The target is a carboxypeptidase-like regulatory domain-containing protein from Terrisporobacter.

Target sequence: MSNNPTLITGTITDENNKYVSKAVIQLVQIDKNLNIITDLGFTLSDINGKYQFVIDAYSDMFYEFTIFPPLQA

Starting nanobody, numbered sequentially along the chain: QVQLVETGGGLVQPGGSLKLSCAASGSIAYILKSGWYRQAPGKQRELVATMFGSGRTYSEDSVKGRFTISRDNAKNTVYLQMNSLKPEDTAVYYCNALIYSDVIATYWGQGTQVTVSS

Predicted complex (target, then binder):
């Protein structure tokens, strides 16, 4: 059963609540029943620390985000 | 520049084991995703196992339970432990990795031959 695309958004901030740009956010979909892991790709946070994914989300799946800090200057 | 180098291939008898290494060299910030692929003569290259940035792994059905992908982040090295080897596992094994350096890009190694024969 496919659903309408789901927009997932978020904001990356540091411990001082400042926006963090160019962090890498990686998303995977996990089917725990079949032990299948699907790579949903990666994106980078923008100047306002914002990121988004547009995916087909399913209620019986788990979604795991991994965040990598931006490169040091 | 970033380079991936596979080692650990060789000739092994059926039922034997090998451990492949994929060492990444160069200026590397992060390995975001890595994987092992294999290509037998006359066949298309196929995925064997994947490790995601979280450390979570996935193996294809044909090798599940026999092959295990792992990594040592301090050494920028990814491994493939291959147990219970069969003649049909004979192939050139390639590693690849999605690497964040000055850009985010996928790199491939040159491959290492694994031959399973009595």
């Amino acid at each position: 059963m496919s659903n309408n695309p789901t927009l997932i958004t978020g904001t990356i901030t540091d411990e001082n609540n400042k926006y963090v740009s160019k962090a890498v956010i990686q998303l995977v979909q996990i089917d725990k029943n079949l032990n299948i892991i699907t790579d949903l790709g990666f994106t980078l946070s923008d100047i306002n620390g914002k990121y988004q994914f547009v995916i087909d989300a399913y209620s019986d799946m788990f979604y795991e985000f991994t965040i990598f800090p931006p490169l040091q200057a | 520049q970033v380079q991936l180098v596979e080692t650990g291939g060789g000739l092994v008898q059926p039922g034997g084991s090998l451990k492949l290494s994929c060492a990444a060299s160069g200026s590397i910030a992060y390995i975001l995703k890595s994987g092992w692929y294999r290509q037998a003569p006359g066949k298309q290259r196929e995925l064997v196992a994947t490790m995601f940035g979280s450390g979570r792994t996935y193996s294809e059905d044909s090798v599940k339970g026999r092959f295990t992908i792992s990594r040592d982040n301090a050494k920028n090295t990814v491994y493939l432990q291959m147990n219970s080897l069969k003649p049909e596992d004979t192939a050139v094994y390639y590693c690849n990795a999605l690497i964040y350096s000055d850009v985010i890009a996928t790199y491939w190694g040159q491959g290492t031959q694994v031959t399973v024969s009595s």

Every structure here is a model, and every gain, loss or tie is computed rather than measured.

## Trial 1: Y100A

Y100A, in the binder's CDR3, is predicted to improve binding. The tyrosine lies against target V24 and L71, whereas alanine only grazes L71. Binder A29 loses L71, but binder I104 now reaches both V24 and L71, and binder L32 reaches target F42. Removing the ring plausibly lets neighboring aliphatic side chains settle onto this hydrophobic patch. This variant becomes the parent sequence.

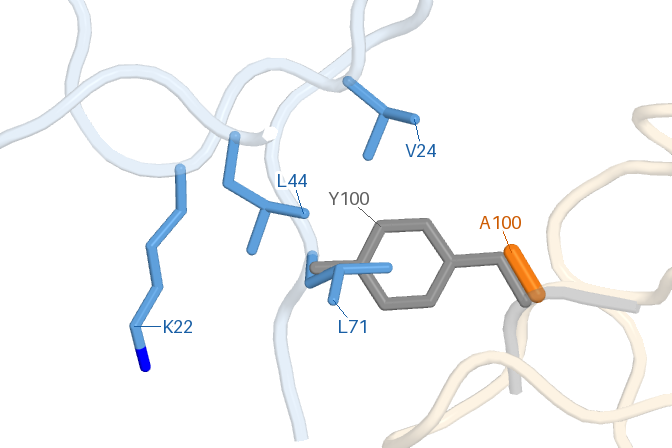
Y100A near target V24 and L71, with the old side chain gray, the new one orange and target residues blue. Here and below, any dashes link polar atoms that lie close in one sampled model; the text counts only contacts that most of the models share.

## Trial 2: L32R

L32R, in CDR1, ranks far lower than the parent sequence. Leucine sits against target V24, F42 and F68, and its backbone hydrogen-bonds to target Q26. With arginine, the model finds no reliable binding arrangement. A long, charged side chain is probably hard to accommodate among these nonpolar groups.

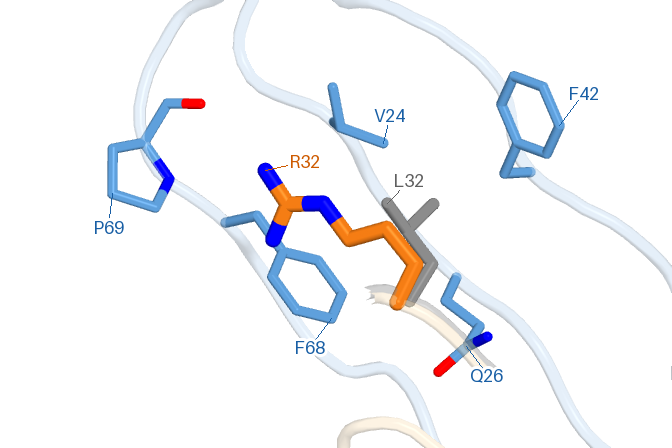
L32R laid onto the earlier design's pose, with target V24, Q26, F42 and F68.

## Trial 3: Y30M

The CDR1 swap Y30M is expected to hurt. Methionine keeps the tyrosine's contacts with target F68 and P69 but cannot supply its hydrogen bond to the P69 backbone. Binder L32 also loses target F42, and binder R56 loses packing against target E64. Hydrophobic contact alone seems an incomplete substitute for a ring carrying a hydroxyl.

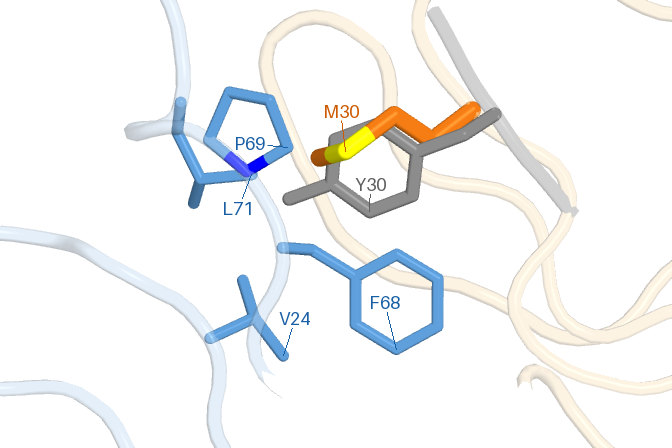
Y30M beside target F68 and P69.

## Trial 4: I104L

I104L, in CDR3, is inferior by the score. Both isomers touch target V24, F42 and L71, so the contacts do not explain the drop. Isoleucine's branching may simply fit better.

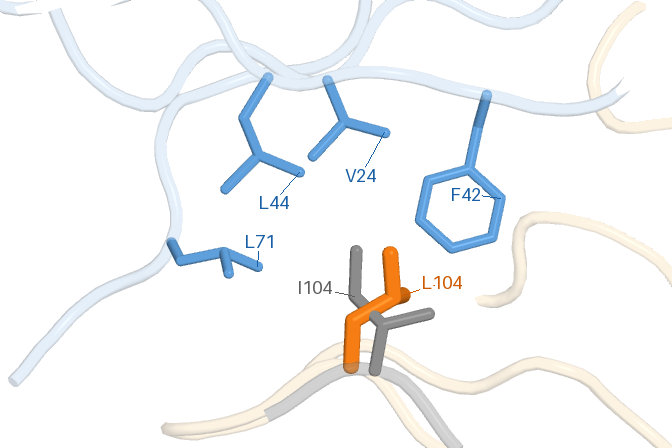
I104L among target V24, F42, L44 and L71.

## Trial 5: I31L and L32S

Together, the CDR1 swaps I31L and L32S are predicted to impair binding severely. In the parent sequence, I31 only brushes target F68, while L32 covers the hydrophobic patch. The variant cannot be placed on the target with confidence. Small, polar serine is the likelier cause, though the swaps are not tested separately.

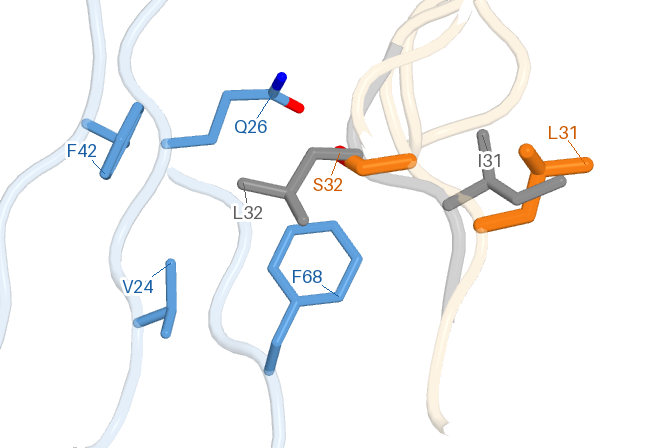
I31L and L32S laid onto the earlier design's pose, with target V24, Q26, F42 and F68.

## Trial 6: Y58N and V103G

Y58N in CDR2, combined with V103G in CDR3, ranks higher. Tyrosine 58 rests on target I36 and I37. Asparagine gives up I36 but keeps I37 and hydrogen-bonds to its backbone, a good use of an amide beside a strand. Binder position 103 has no stable contact before or after. The new bond may explain the gain, but glycine could also change how the loop bends. Both swaps enter the parent sequence.

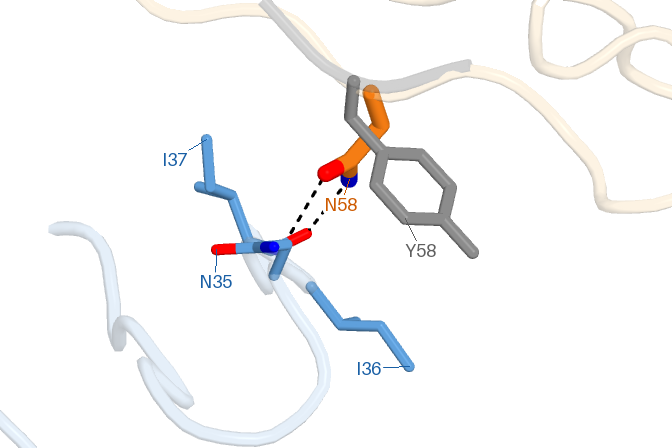
Y58N next to target N35, I36 and I37.

## Trial 7: I31P and G53Q

I31P in CDR1 with G53Q in CDR2 is expected to hurt considerably. Proline, like isoleucine, makes only glancing contact with target F68. Glutamine 53 gains packing against F68 but loses the glycine's backbone hydrogen bond to target Q26. Either that loss or proline's constraint on CDR1 could be responsible.

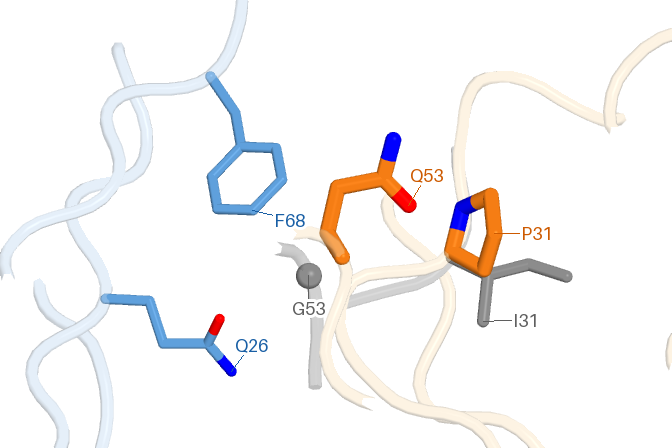
I31P and G53Q with target Q26 and F68.

## Trial 8: G103T and T106D

The CDR3 pair G103T and T106D ranks about level with the parent sequence. Threonine 103 adds only a faint touch on target L71, and binder position 106 makes no lasting contact in either form. Both appear peripheral, and neither swap is kept.

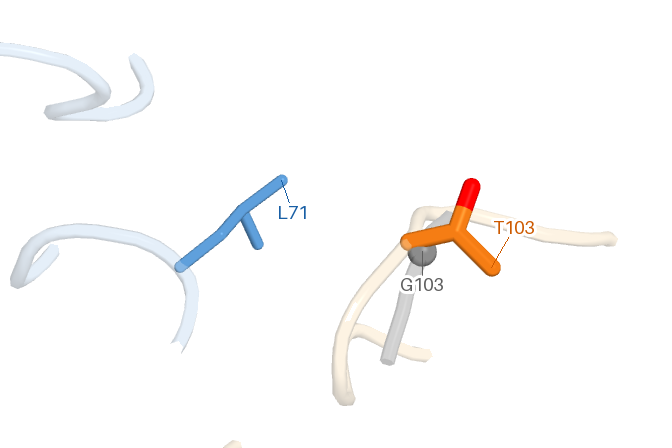
G103T near target L71.

## Trial 9: L32W and A100G

L32W with A100G is far inferior by the score. Tryptophan keeps target V24, F68 and the backbone bond to Q26, and trades F42 for L71. Glycine 100 grazes L71 much as alanine does. Meanwhile binder I104 loses V24 and L71, and binder Y30 loses its bond to target P69. The large indole may crowd out its neighbors, although a looser CDR3 could contribute.

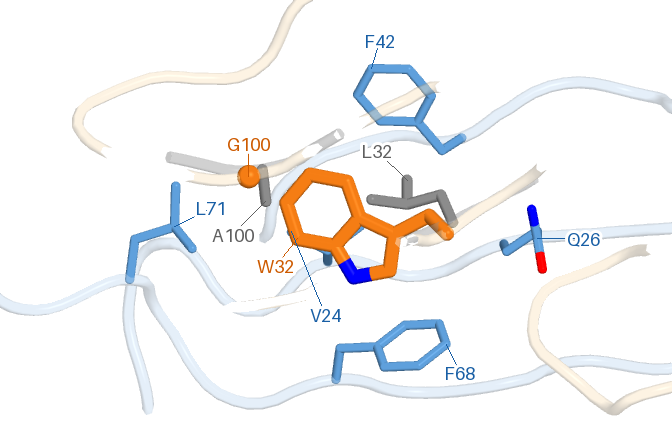
L32W and A100G with target V24, F42, F68 and L71.

## Trial 10: S54A

S54A, in CDR2, leaves predicted binding essentially unchanged. Serine hydrogen-bonds to target E64, while alanine only skims Q26, E64 and T66. The bond evidently adds little, perhaps because water satisfies these groups equally well. The parent sequence keeps serine.

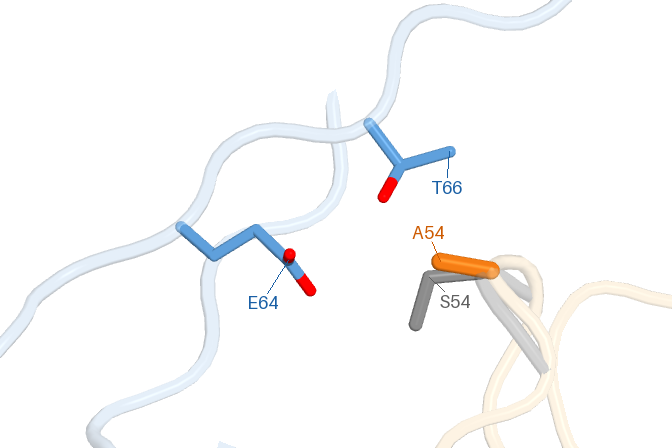
S54A beside target E64 and T66.

## Trial 11: S54G and S101Y

S54G with the CDR3 swap S101Y is superior by the score. Glycine drops the bond to target E64 and lightly touches Q26 and T66. Serine 101 has no steady partner, but tyrosine lies against target Q72 and the two backbones form a hydrogen bond. Binder D102 also gains contact with Q72. This added grip on the target's terminal loop is a plausible cause, though neither swap is isolated. Both join the parent sequence.

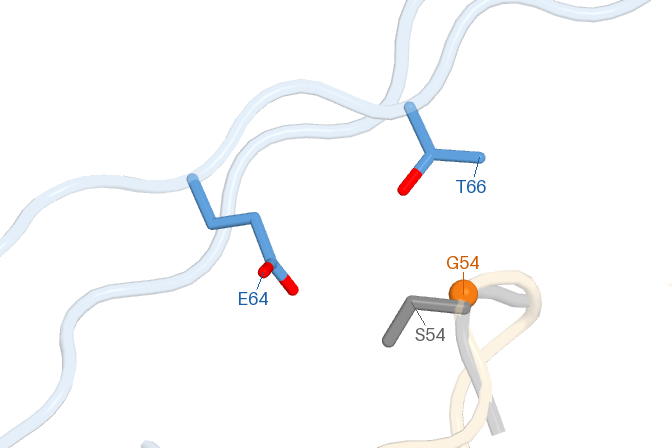
S54G beside target E64 and T66.

## Trial 12: G54N and D102Y

G54N paired with D102Y ranks lower. Asparagine restores a hydrogen bond to target E64, and tyrosine 102 adds target A73 to the aspartate's contact with Q72. These additions do not explain the decline, a reminder that more contact need not mean a better design.

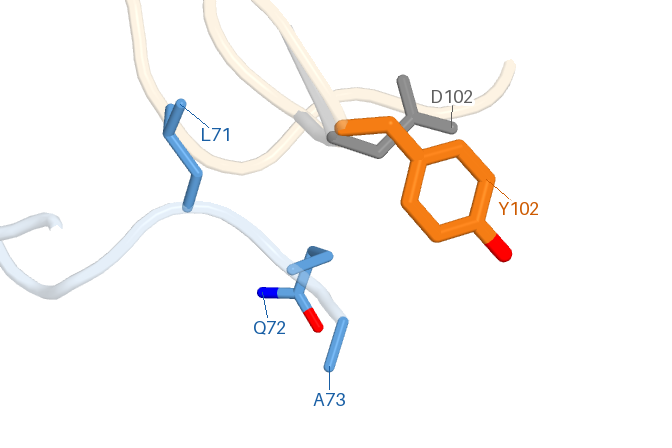
D102Y along target L71, Q72 and A73.

## Trial 13: L32N and R56D

L32N with the CDR2 swap R56D is predicted to impair binding greatly. In the parent sequence, L32 covers target V24 and F68, while R56 lies across target I30 and I37 and forms a salt bridge with E64. The variant has no dependable modelled pose. Asparagine brings polarity to a greasy site, and aspartate could repel E64, so either might suffice.

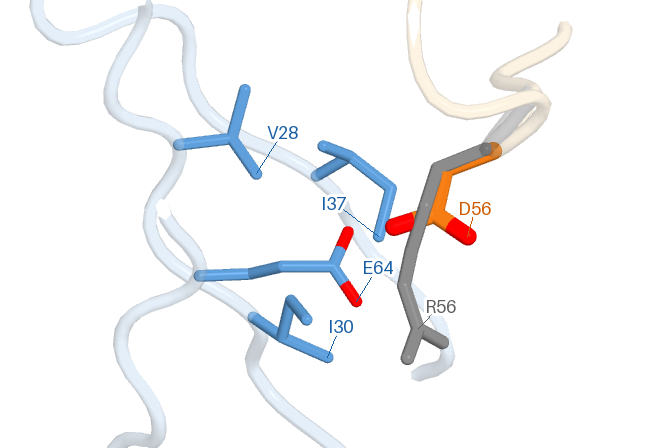
R56D laid onto the earlier design's pose, with target I30, I37 and E64.

## Trial 14: Y30F and L32H

The combination of Y30F and L32H ranks much lower. Phenylalanine keeps target F68 and P69 but loses V24 and, lacking a hydroxyl, the bond to the P69 backbone. Histidine retains the leucine's contacts. Binder G54 gains a backbone bond to target T66, but binder Y101 and D102 both release Q72. Changes in CDR1 thus seem to unsettle CDR3, with the blame unresolved between the swaps.

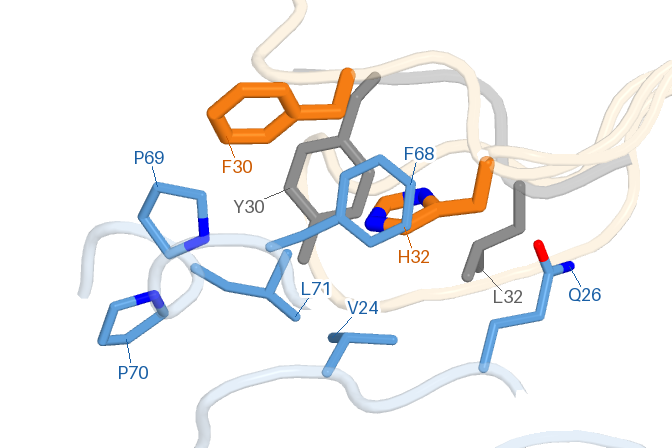
Y30F and L32H with target V24, Q26, F68 and P69.

## Trial 15: F52L and G54E

F52L and G54E, both in CDR2, are expected to hurt badly. Phenylalanine spans target V28, I37 and D39, while leucine keeps only D39 and picks up F42. Glutamate 54 loses glycine's light contacts and finds no steady partner. Binder Y30 and A100 gain packing on target L71, and binder I104 on L44. However, Y30 loses packing on target P69, and binder L32 and G53 both lose their backbone bonds to Q26. The binder appears to shift, perhaps from losing the ring or from placing an acid near target E64.

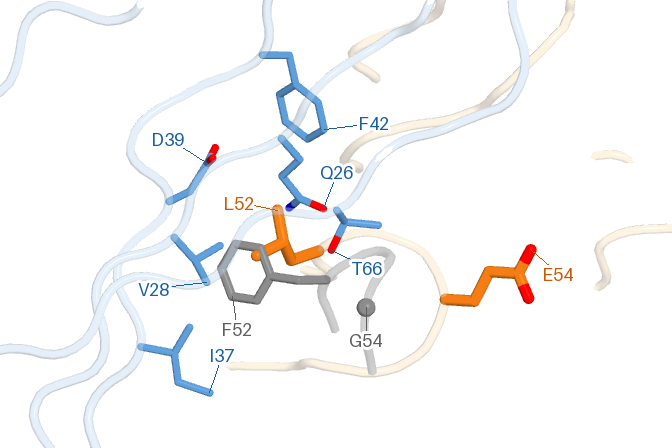
F52L and G54E with target Q26, V28, I37, D39 and F42.

## Trial 16: G54P and I104F

G54P with I104F is markedly inferior by the score. Proline keeps glycine's slight contacts with target Q26 and T66. Phenylalanine 104 retains target V24 and F42 but trades L71 for L44, and binder Y101 and D102 lose hold of Q72. The ring may displace CDR3, though proline could also strain CDR2.

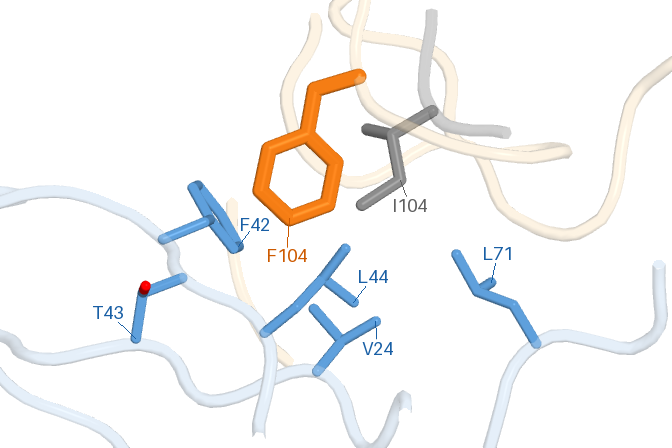
I104F among target V24, F42, L44 and L71.

## The resulting design

The best design is the parent sequence from trial 11, carrying S54G, Y58N, Y100A, S101Y and V103G. It ranks far higher than the starting nanobody, and its interface is predicted with confidence.

Final sequence: QVQLVETGGGLVQPGGSLKLSCAASGSIAYILKSGWYRQAPGKQRELVATMFGGGRTNSEDSVKGRFTISRDNAKNTVYLQMNSLKPEDTAVYYCNALIAYDGIATYWGQGTQVTVSS

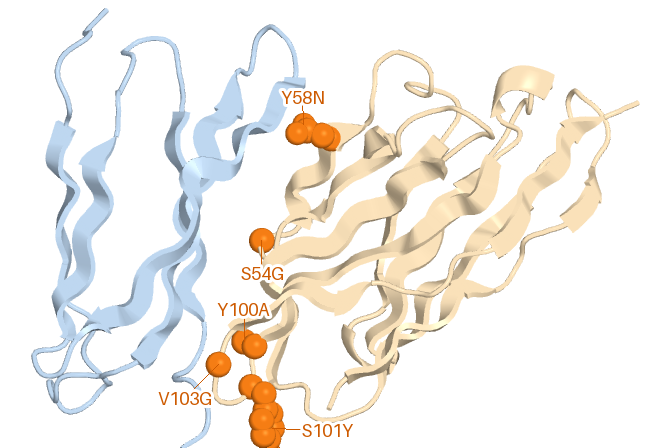
The whole final complex, with the target pale blue, the binder pale orange and side chains that differ from the start as orange spheres.

## What this target wants

The predictions favor moderately sized aliphatic side chains on the hydrophobic patch formed by target V24, F42, F68 and L71. Binder L32 and I104 fill this role, with L98 also on F42 and a small alanine at 100 apparently leaving room. Every variant replacing L32 ranks far lower, though only arginine is tested alone, and even leucine at 104 falls short.

Around that patch, the favored design hydrogen-bonds to the target's backbone: binder Y30 to P69, N58 to I37 and Y101 to Q72. The backbones of binder L32 and G53 also hold target Q26. Aromatic binder F52 covers target V28 and I37, while binder K33 and R56 pair with the acidic D39 and E64, although these three binder residues are never changed alone. Binder position 54 accepts glycine, alanine or serine and needs no bond to E64.

The predictions argue against charged, polar or oversized side chains at binder position 32 and against giving up tyrosine at 30. More tentatively, since the evidence comes from paired swaps, they disfavor a ring at 104, acids at 54 or 56, and proline at 31 or 54.